Designing a nanobody against a phosphopantetheine attachment site

The target is a phosphopantetheine attachment site from Cyclobacteriaceae.

Target sequence: MVEEITNYIHEEIDVLVNQEEELLSSGLIDSITIMKLIAHLEERYKIKVPPQDMVIENFNSVLSITEYIAQQQKK

Starting nanobody, numbered sequentially along the chain: EVQLVESGGGVVQPGGSLRLSCAASGFIFILYDLYWYRQAAGIERELIASIDVDGGPSYVDSVKGRFTISRDNSENTMYLQMNSLRAEDTGLYYCAAVIDPRYLDDDDPPLAYWGQGTLVTVSS

Computed backbone of the complex, before any changes:
Amino acid sequence: MVEEITNYIHEEIDVLVNQEEELLSSGLIDSITIMKLIAHLEERYKIKVPPQDMVIENFNSVLSITEYIAQQQKK
Amino acid sequence: EVQLVESGGGVVQPGGSLRLSCAASGFIFILYDLYWYRQAAGIERELIASIDVDGGPSYVDSVKGRFTISRDNSENTMYLQMNSLRAEDTGLYYCAAVIDPRYLDDDDPPLAYWGQGTLVTVSS
């Protein structure tokens, strides 16, 4: 999971991030990229990301994203 | 942990200027259309300016040409530059953030956040 998400980000913005690196608060990812990422995660991992979950805590690092996906998959 | 915090209000003479700030935290700021509202005593809260996710501003006629809305996505902050202030501009100024509908599915409810307000008083 971490590797897949890291590779997707690398292909979209040409930056290789570690799993703890800040994505949103650093300005590394723009609105187009974050919405493409969310759509990709919904399709790849069979989850729904509701608007109230589109928060910094859930999406500000690869680690946070993987934890969020795991939580959503338990539903 | 979502917050919108207004600042920059104060007392100013007619013809003066103020710059309001609306600092956001906790939500993904770049997905939200942003709004300034004001409320004078005894009157319903009124929209005065907005700026969409693409930076497109809009104003009501009473402030057009005097107020300038802007957003700084790197600082997660919206601004309102208020020039040529009049006594009728006195009121409590609120910022609001509404998730842009392009990011919602048909089943998603609208999502909005509000600040607590900052007071602007224009008097001689």

None of these binders was made or tested; all structures and outcomes are computed.

Round 1. Is the I28->M + V53->T variant predicted to bind more tightly than the starting design?

Result: No, less tightly. In CDR1, binder I28 rests against target L24, M54, V55 and F59, while V53 in CDR2 has no steady partner. The variant cannot be placed reliably. Disturbing that hydrophobic cluster is a plausible cause, though neither substitution is tested alone.

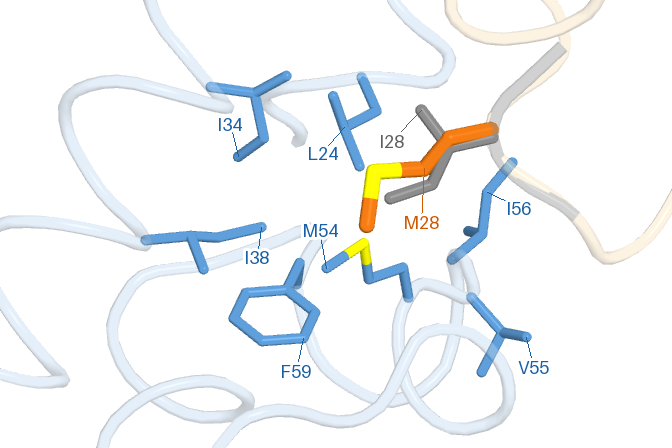
Binder I28->M, with the old side chain gray and the new orange, near target L24, M54, V55 and F59 in blue. Throughout, dashed lines are the polar contacts of just the one model drawn; some don't hold up in repeat predictions, and the text doesn't count them.

Round 2. True or false: Y103->M would cost the binder some predicted binding?

Result: False; it gains binding. In CDR3, binder Y103 touches target M35, whereas methionine also reaches I38 and M54, perhaps because a flexible chain follows this nonpolar surface better. Binder I30 and L31 both pick up target I34, and target S31 trades its contact with L31 for a hydrogen bond with the I30 backbone. M103 is carried forward.

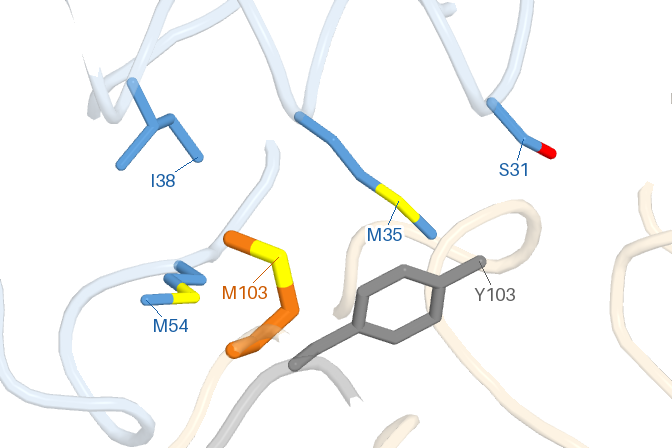
Binder Y103->M beside target S31, M35, I38 and M54.

Round 3. Is the binder expected to bind better with L31->I?

Result: No, about the same. This CDR1 side chain keeps target M35 and M54 but gives up I34, and binder I30 loses its hydrogen bond to target S31. These losses appear cheap, and the running best stands.

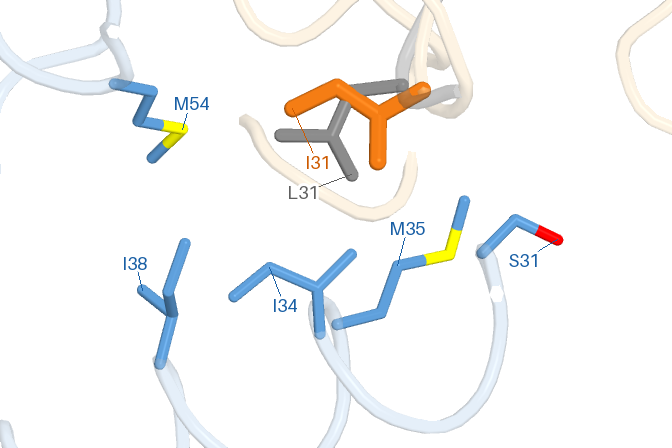
Binder L31->I near target I34, M35 and M54.

Round 4. Could you tell me whether I28->L + L31->F improves predicted affinity?

Result: No, affinity drops sharply. Binder I28 and L31 both lean on target M54 and its hydrophobic neighbours, and the variant has no dependable pose. Since both replacements are hydrophobic too, shape or size probably matters.

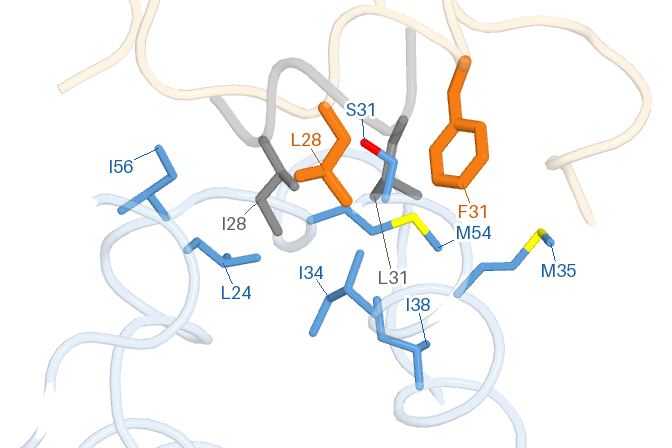
Binder I28->L + L31->F among target L24, I34, M35 and M54.

Round 5. Is L104->Y favourable or unfavourable for predicted binding?

Result: Unfavourable. Leucine and tyrosine at this CDR3 position both lie against target P51, so the contacts do not explain the loss.

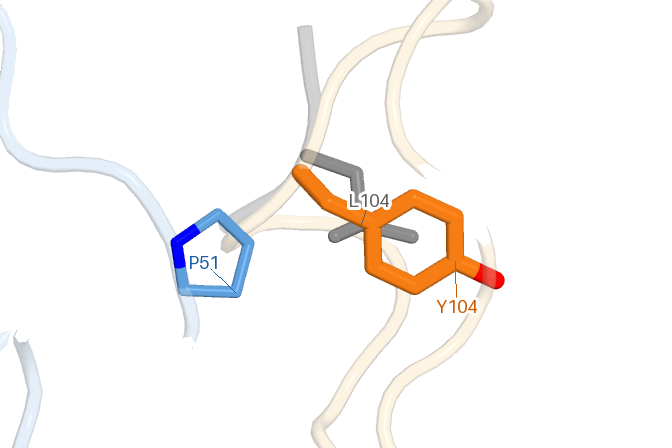
Binder L104->Y next to target P51.

Round 6. Does V53->I + D100->T make this a better binder in the prediction?

Result: Yes, it does. Binder V53 only grazes target S31 and M35, while the longer isoleucine settles against M35. In CDR3, binder D100 presses on that same methionine, and threonine merely brushes it. Exchanging a charged neighbour for a nonpolar one may suit M35, but the credit cannot be divided. Both substitutions are kept.

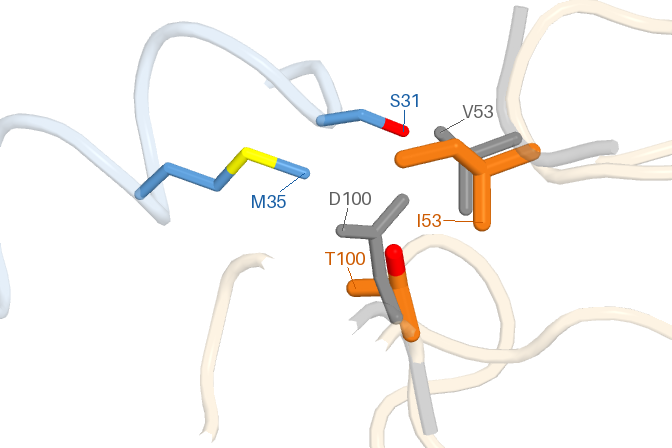
Binder V53->I + D100->T with target S31 and M35.

Round 7. Is the Y32->F + M103->Y variant computed to bind more tightly than the running best?

Result: No, less tightly. In CDR1, binder Y32 skims target P51 and M54, and phenylalanine has no lasting contact. Tyrosine at 103 keeps target M35 but exchanges I38 and M54 for S31 and I32, while binder I30 loses target I34 and its hydrogen bond to S31. Undoing round 2 is the likelier cause.

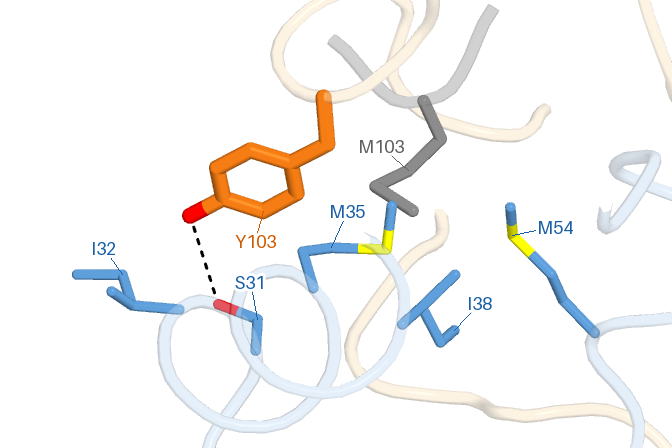
Binder M103->Y near target S31, I32, M35, I38 and M54.

Round 8. True or false: I28->Y + I53->W would weaken modelled binding?

Result: True, much binding is lost. Binder I28 sits in the cluster around target V55 and F59, and binder I53 on target M35. Large rings may not fit there, but without a trustworthy pose that remains an inference.

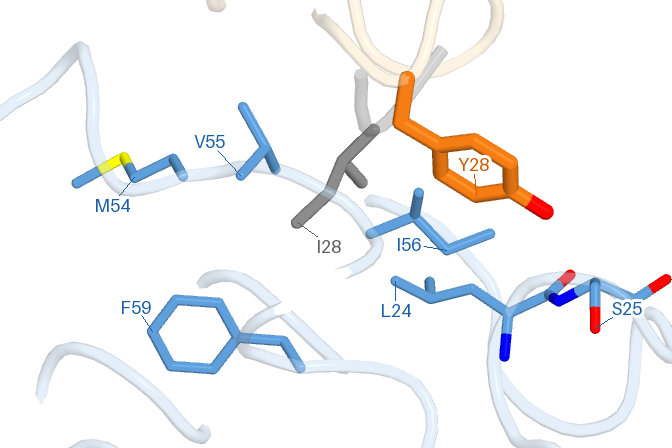
Binder I28->Y among target L24, M54, V55 and F59.

Round 9. Is the binder predicted to bind better with T100->N + D105->Y?

Result: No, far worse. In CDR3, binder D105 forms a salt bridge with target K48. Tyrosine touches K48 and hydrogen-bonds to target E42, but has no charge to offer, which may explain the loss. Binder position 100 also loses its faint contact with target M35, binder M103 leaves target I38, and binder I30 loses its hydrogen bond.

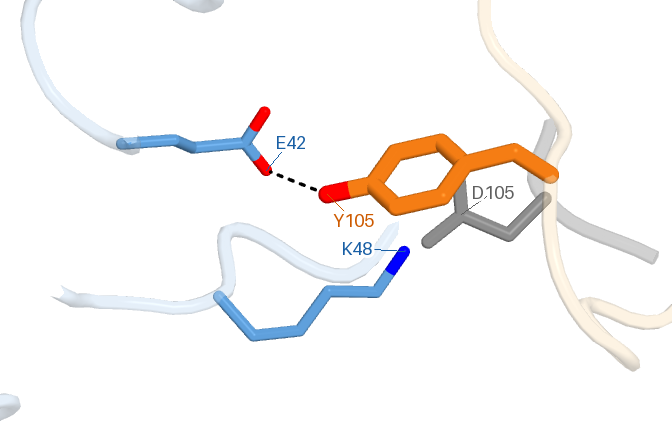
Binder D105->Y beside target E42 and K48.

Round 10. Would you tell me whether L31->I + Y32->F improves computed affinity?

Result: Yes, affinity improves. Binder position 31 keeps target M54 but releases I34 and M35, and position 32 loses its light touch on P51 and M54. Meanwhile binder I28 gains target I34 and a backbone-to-backbone hydrogen bond with M54, suggesting that CDR1 seats differently. L31->I alone looked neutral earlier, so the benefit may depend on F32 or on context. Both join the running best.

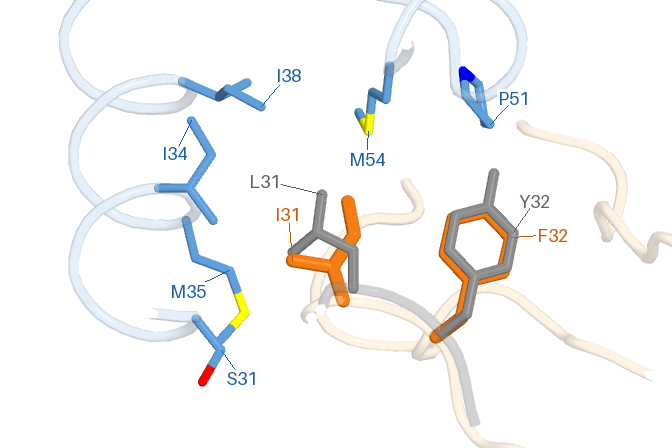
Binder L31->I + Y32->F near target I34, M35, P51 and M54.

Round 11. Would you call I30->S + M103->F favourable or unfavourable for modelled binding?

Result: Strongly unfavourable. In CDR1, binder I30 covers target D30, S31 and I34, while binder M103 spans target M35, I38 and M54. No convincing pose emerges. Small, polar serine may cover too little, and a rigid ring may fit poorly.

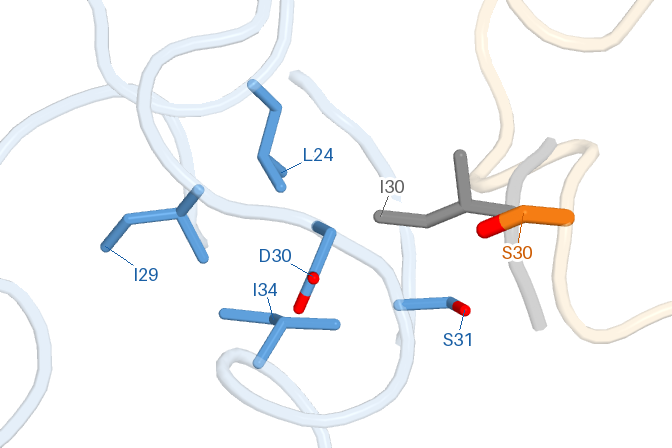
Binder I30->S with target D30, S31 and I34.

Round 12. Is G26->L expected to make a better binder?

Result: No, a worse one. This CDR1 position keeps its backbone hydrogen bond with target I56, but binder I28 loses target I34. Glycine may allow a loop shape that leucine strains.

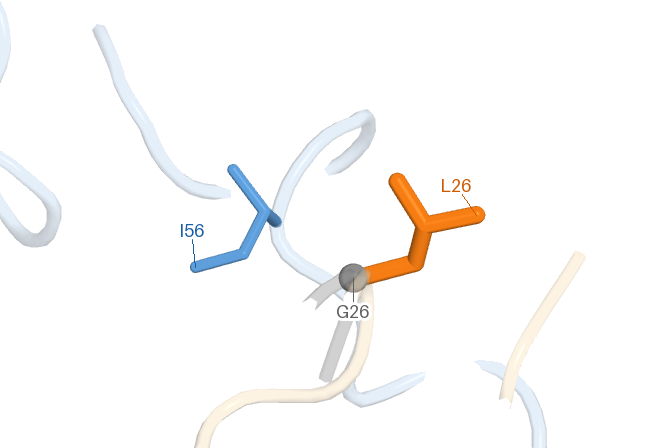
Binder G26->L next to target I56.

Round 13. Is the G55->D + M103->F variant predicted to bind more tightly than the running best?

Result: No, much less tightly. Binder position 55, in CDR2, has no stable contact either way. F103 keeps methionine's partners and adds target I34, but binder I28 and I30 both lose I34, and I28 loses its hydrogen bond with target M54. The ring may be displacing CDR1.

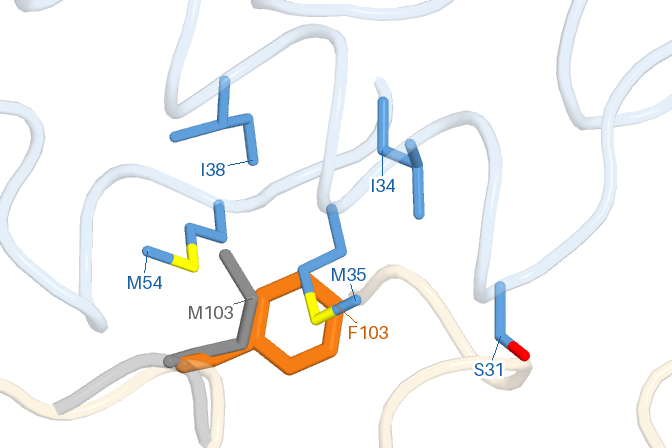
Binder M103->F among target I34, M35, I38 and M54.

Round 14. True or false: R102->G + M103->F would reduce computed binding?

Result: True, by a large margin. Binder position 102 only brushes target M35 before and after. F103 trades target I38 for I34, and CDR1 suffers the same losses as in round 13, though binder I31 gains target S31. The repetition points to phenylalanine, although it is never tested alone.

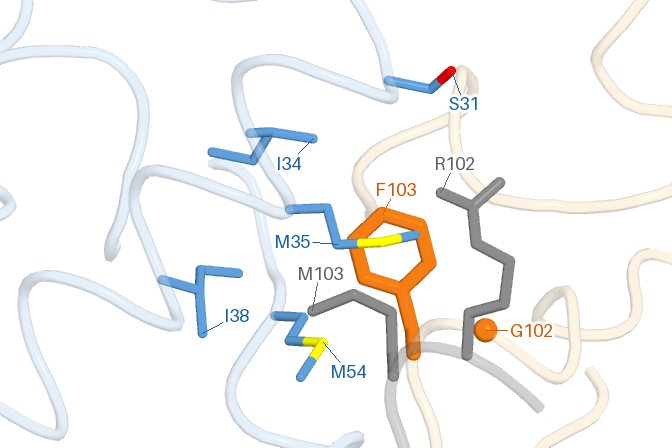
Binder R102->G + M103->F near target I34, M35, I38 and M54.

Round 15. Does the modelled binder bind better with I28->F + D105->P?

Result: No, far worse. The pair replaces both the isoleucine nestled among target L24, I34, M54, V55 and F59 and an aspartate paired with target K48. Either could be costly, and the variant's placement is too uncertain to tell which.

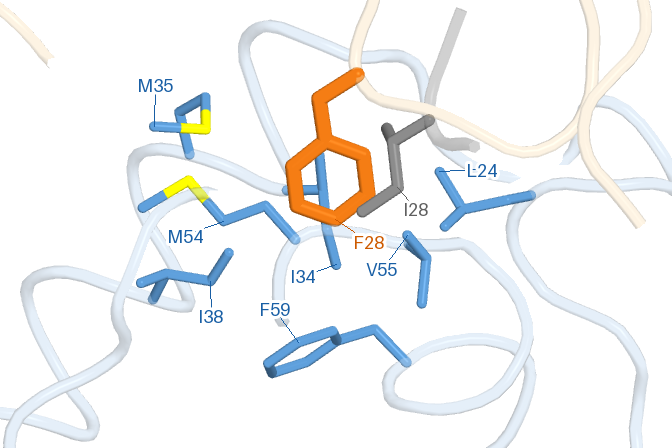
Binder I28->F among target L24, I34, M54, V55 and F59.

Round 16. May I ask whether I99->V + L104->F improves predicted affinity?

Result: No, affinity is steady. In CDR3, position 99 stays against target P51, while F104 loosens leucine's contact with it. Binder I31 gains target S31 and M35, and binder L111 gains target Q52, perhaps compensating. Neither substitution is kept.

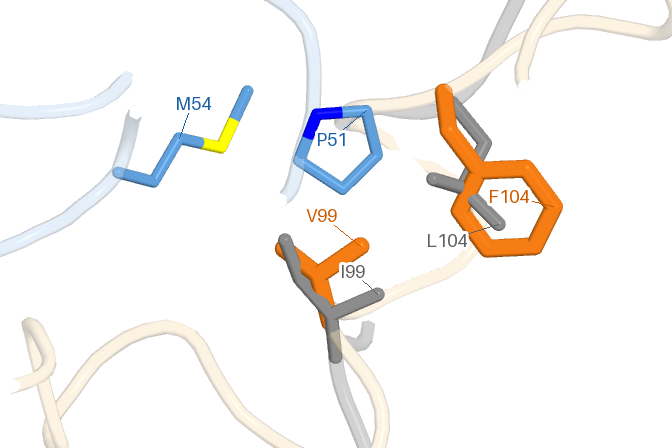
Binder I99->V + L104->F beside target P51 and M54.

Round 17. Is F27->Q + L104->W favourable or unfavourable for expected binding?

Result: Very unfavourable. In CDR1, binder F27 lightly touches target M54, V55 and I56, while binder L104 rests on target P51. The variant yields no reliable pose to explain the drop. F27 may support its loop, or tryptophan may be too bulky.

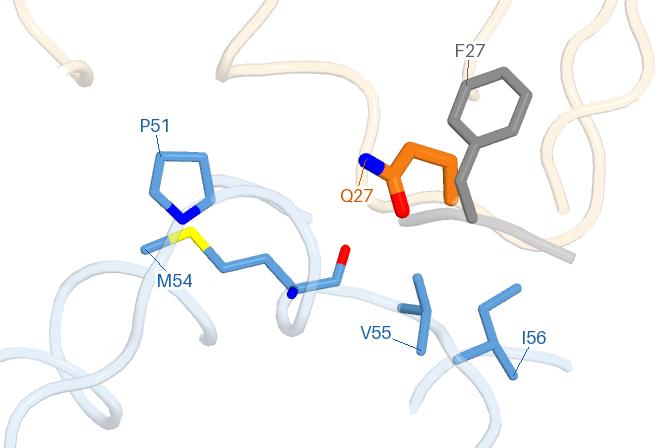
Binder F27->Q near target M54, V55 and I56.

The overall best comes from round 10, carries L31->I + Y32->F + V53->I + D100->T + Y103->M, and is predicted to bind far better than the start, with a confidently modelled interface.

Final sequence: EVQLVESGGGVVQPGGSLRLSCAASGFIFIIFDLYWYRQAAGIERELIASIDIDGGPSYVDSVKGRFTISRDNSENTMYLQMNSLRAEDTGLYYCAAVITPRMLDDDDPPLAYWGQGTLVTVSS

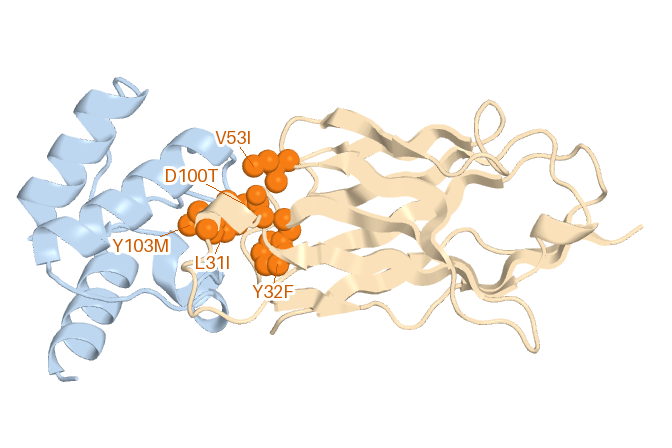
The final complex, with the target pale blue, the binder pale orange and side chains that differ from the start as orange spheres.

What, then, does this target want? The predictions favour nonaromatic, hydrophobic side chains on its nonpolar face: binder I28 in the cluster around target M54, V55 and F59, binder I30 and I31 alongside, binder I53 on target M35, and a flexible M103 across target M35, I38 and M54. Binder I99, L104 and L111 surround target P51, acidic D105 and D108 pair with target K48, and the backbones of binder G26 and I28 hydrogen-bond to target I56 and M54, respectively.

The predictions argue against leucine for binder G26 and tyrosine at 103 or 104. On the evidence of paired substitutions, they also discourage replacing I28, putting phenylalanine at 103, shrinking I30 or removing the charge at 105. Above all, they favour changes that leave CDR1 well seated on the target.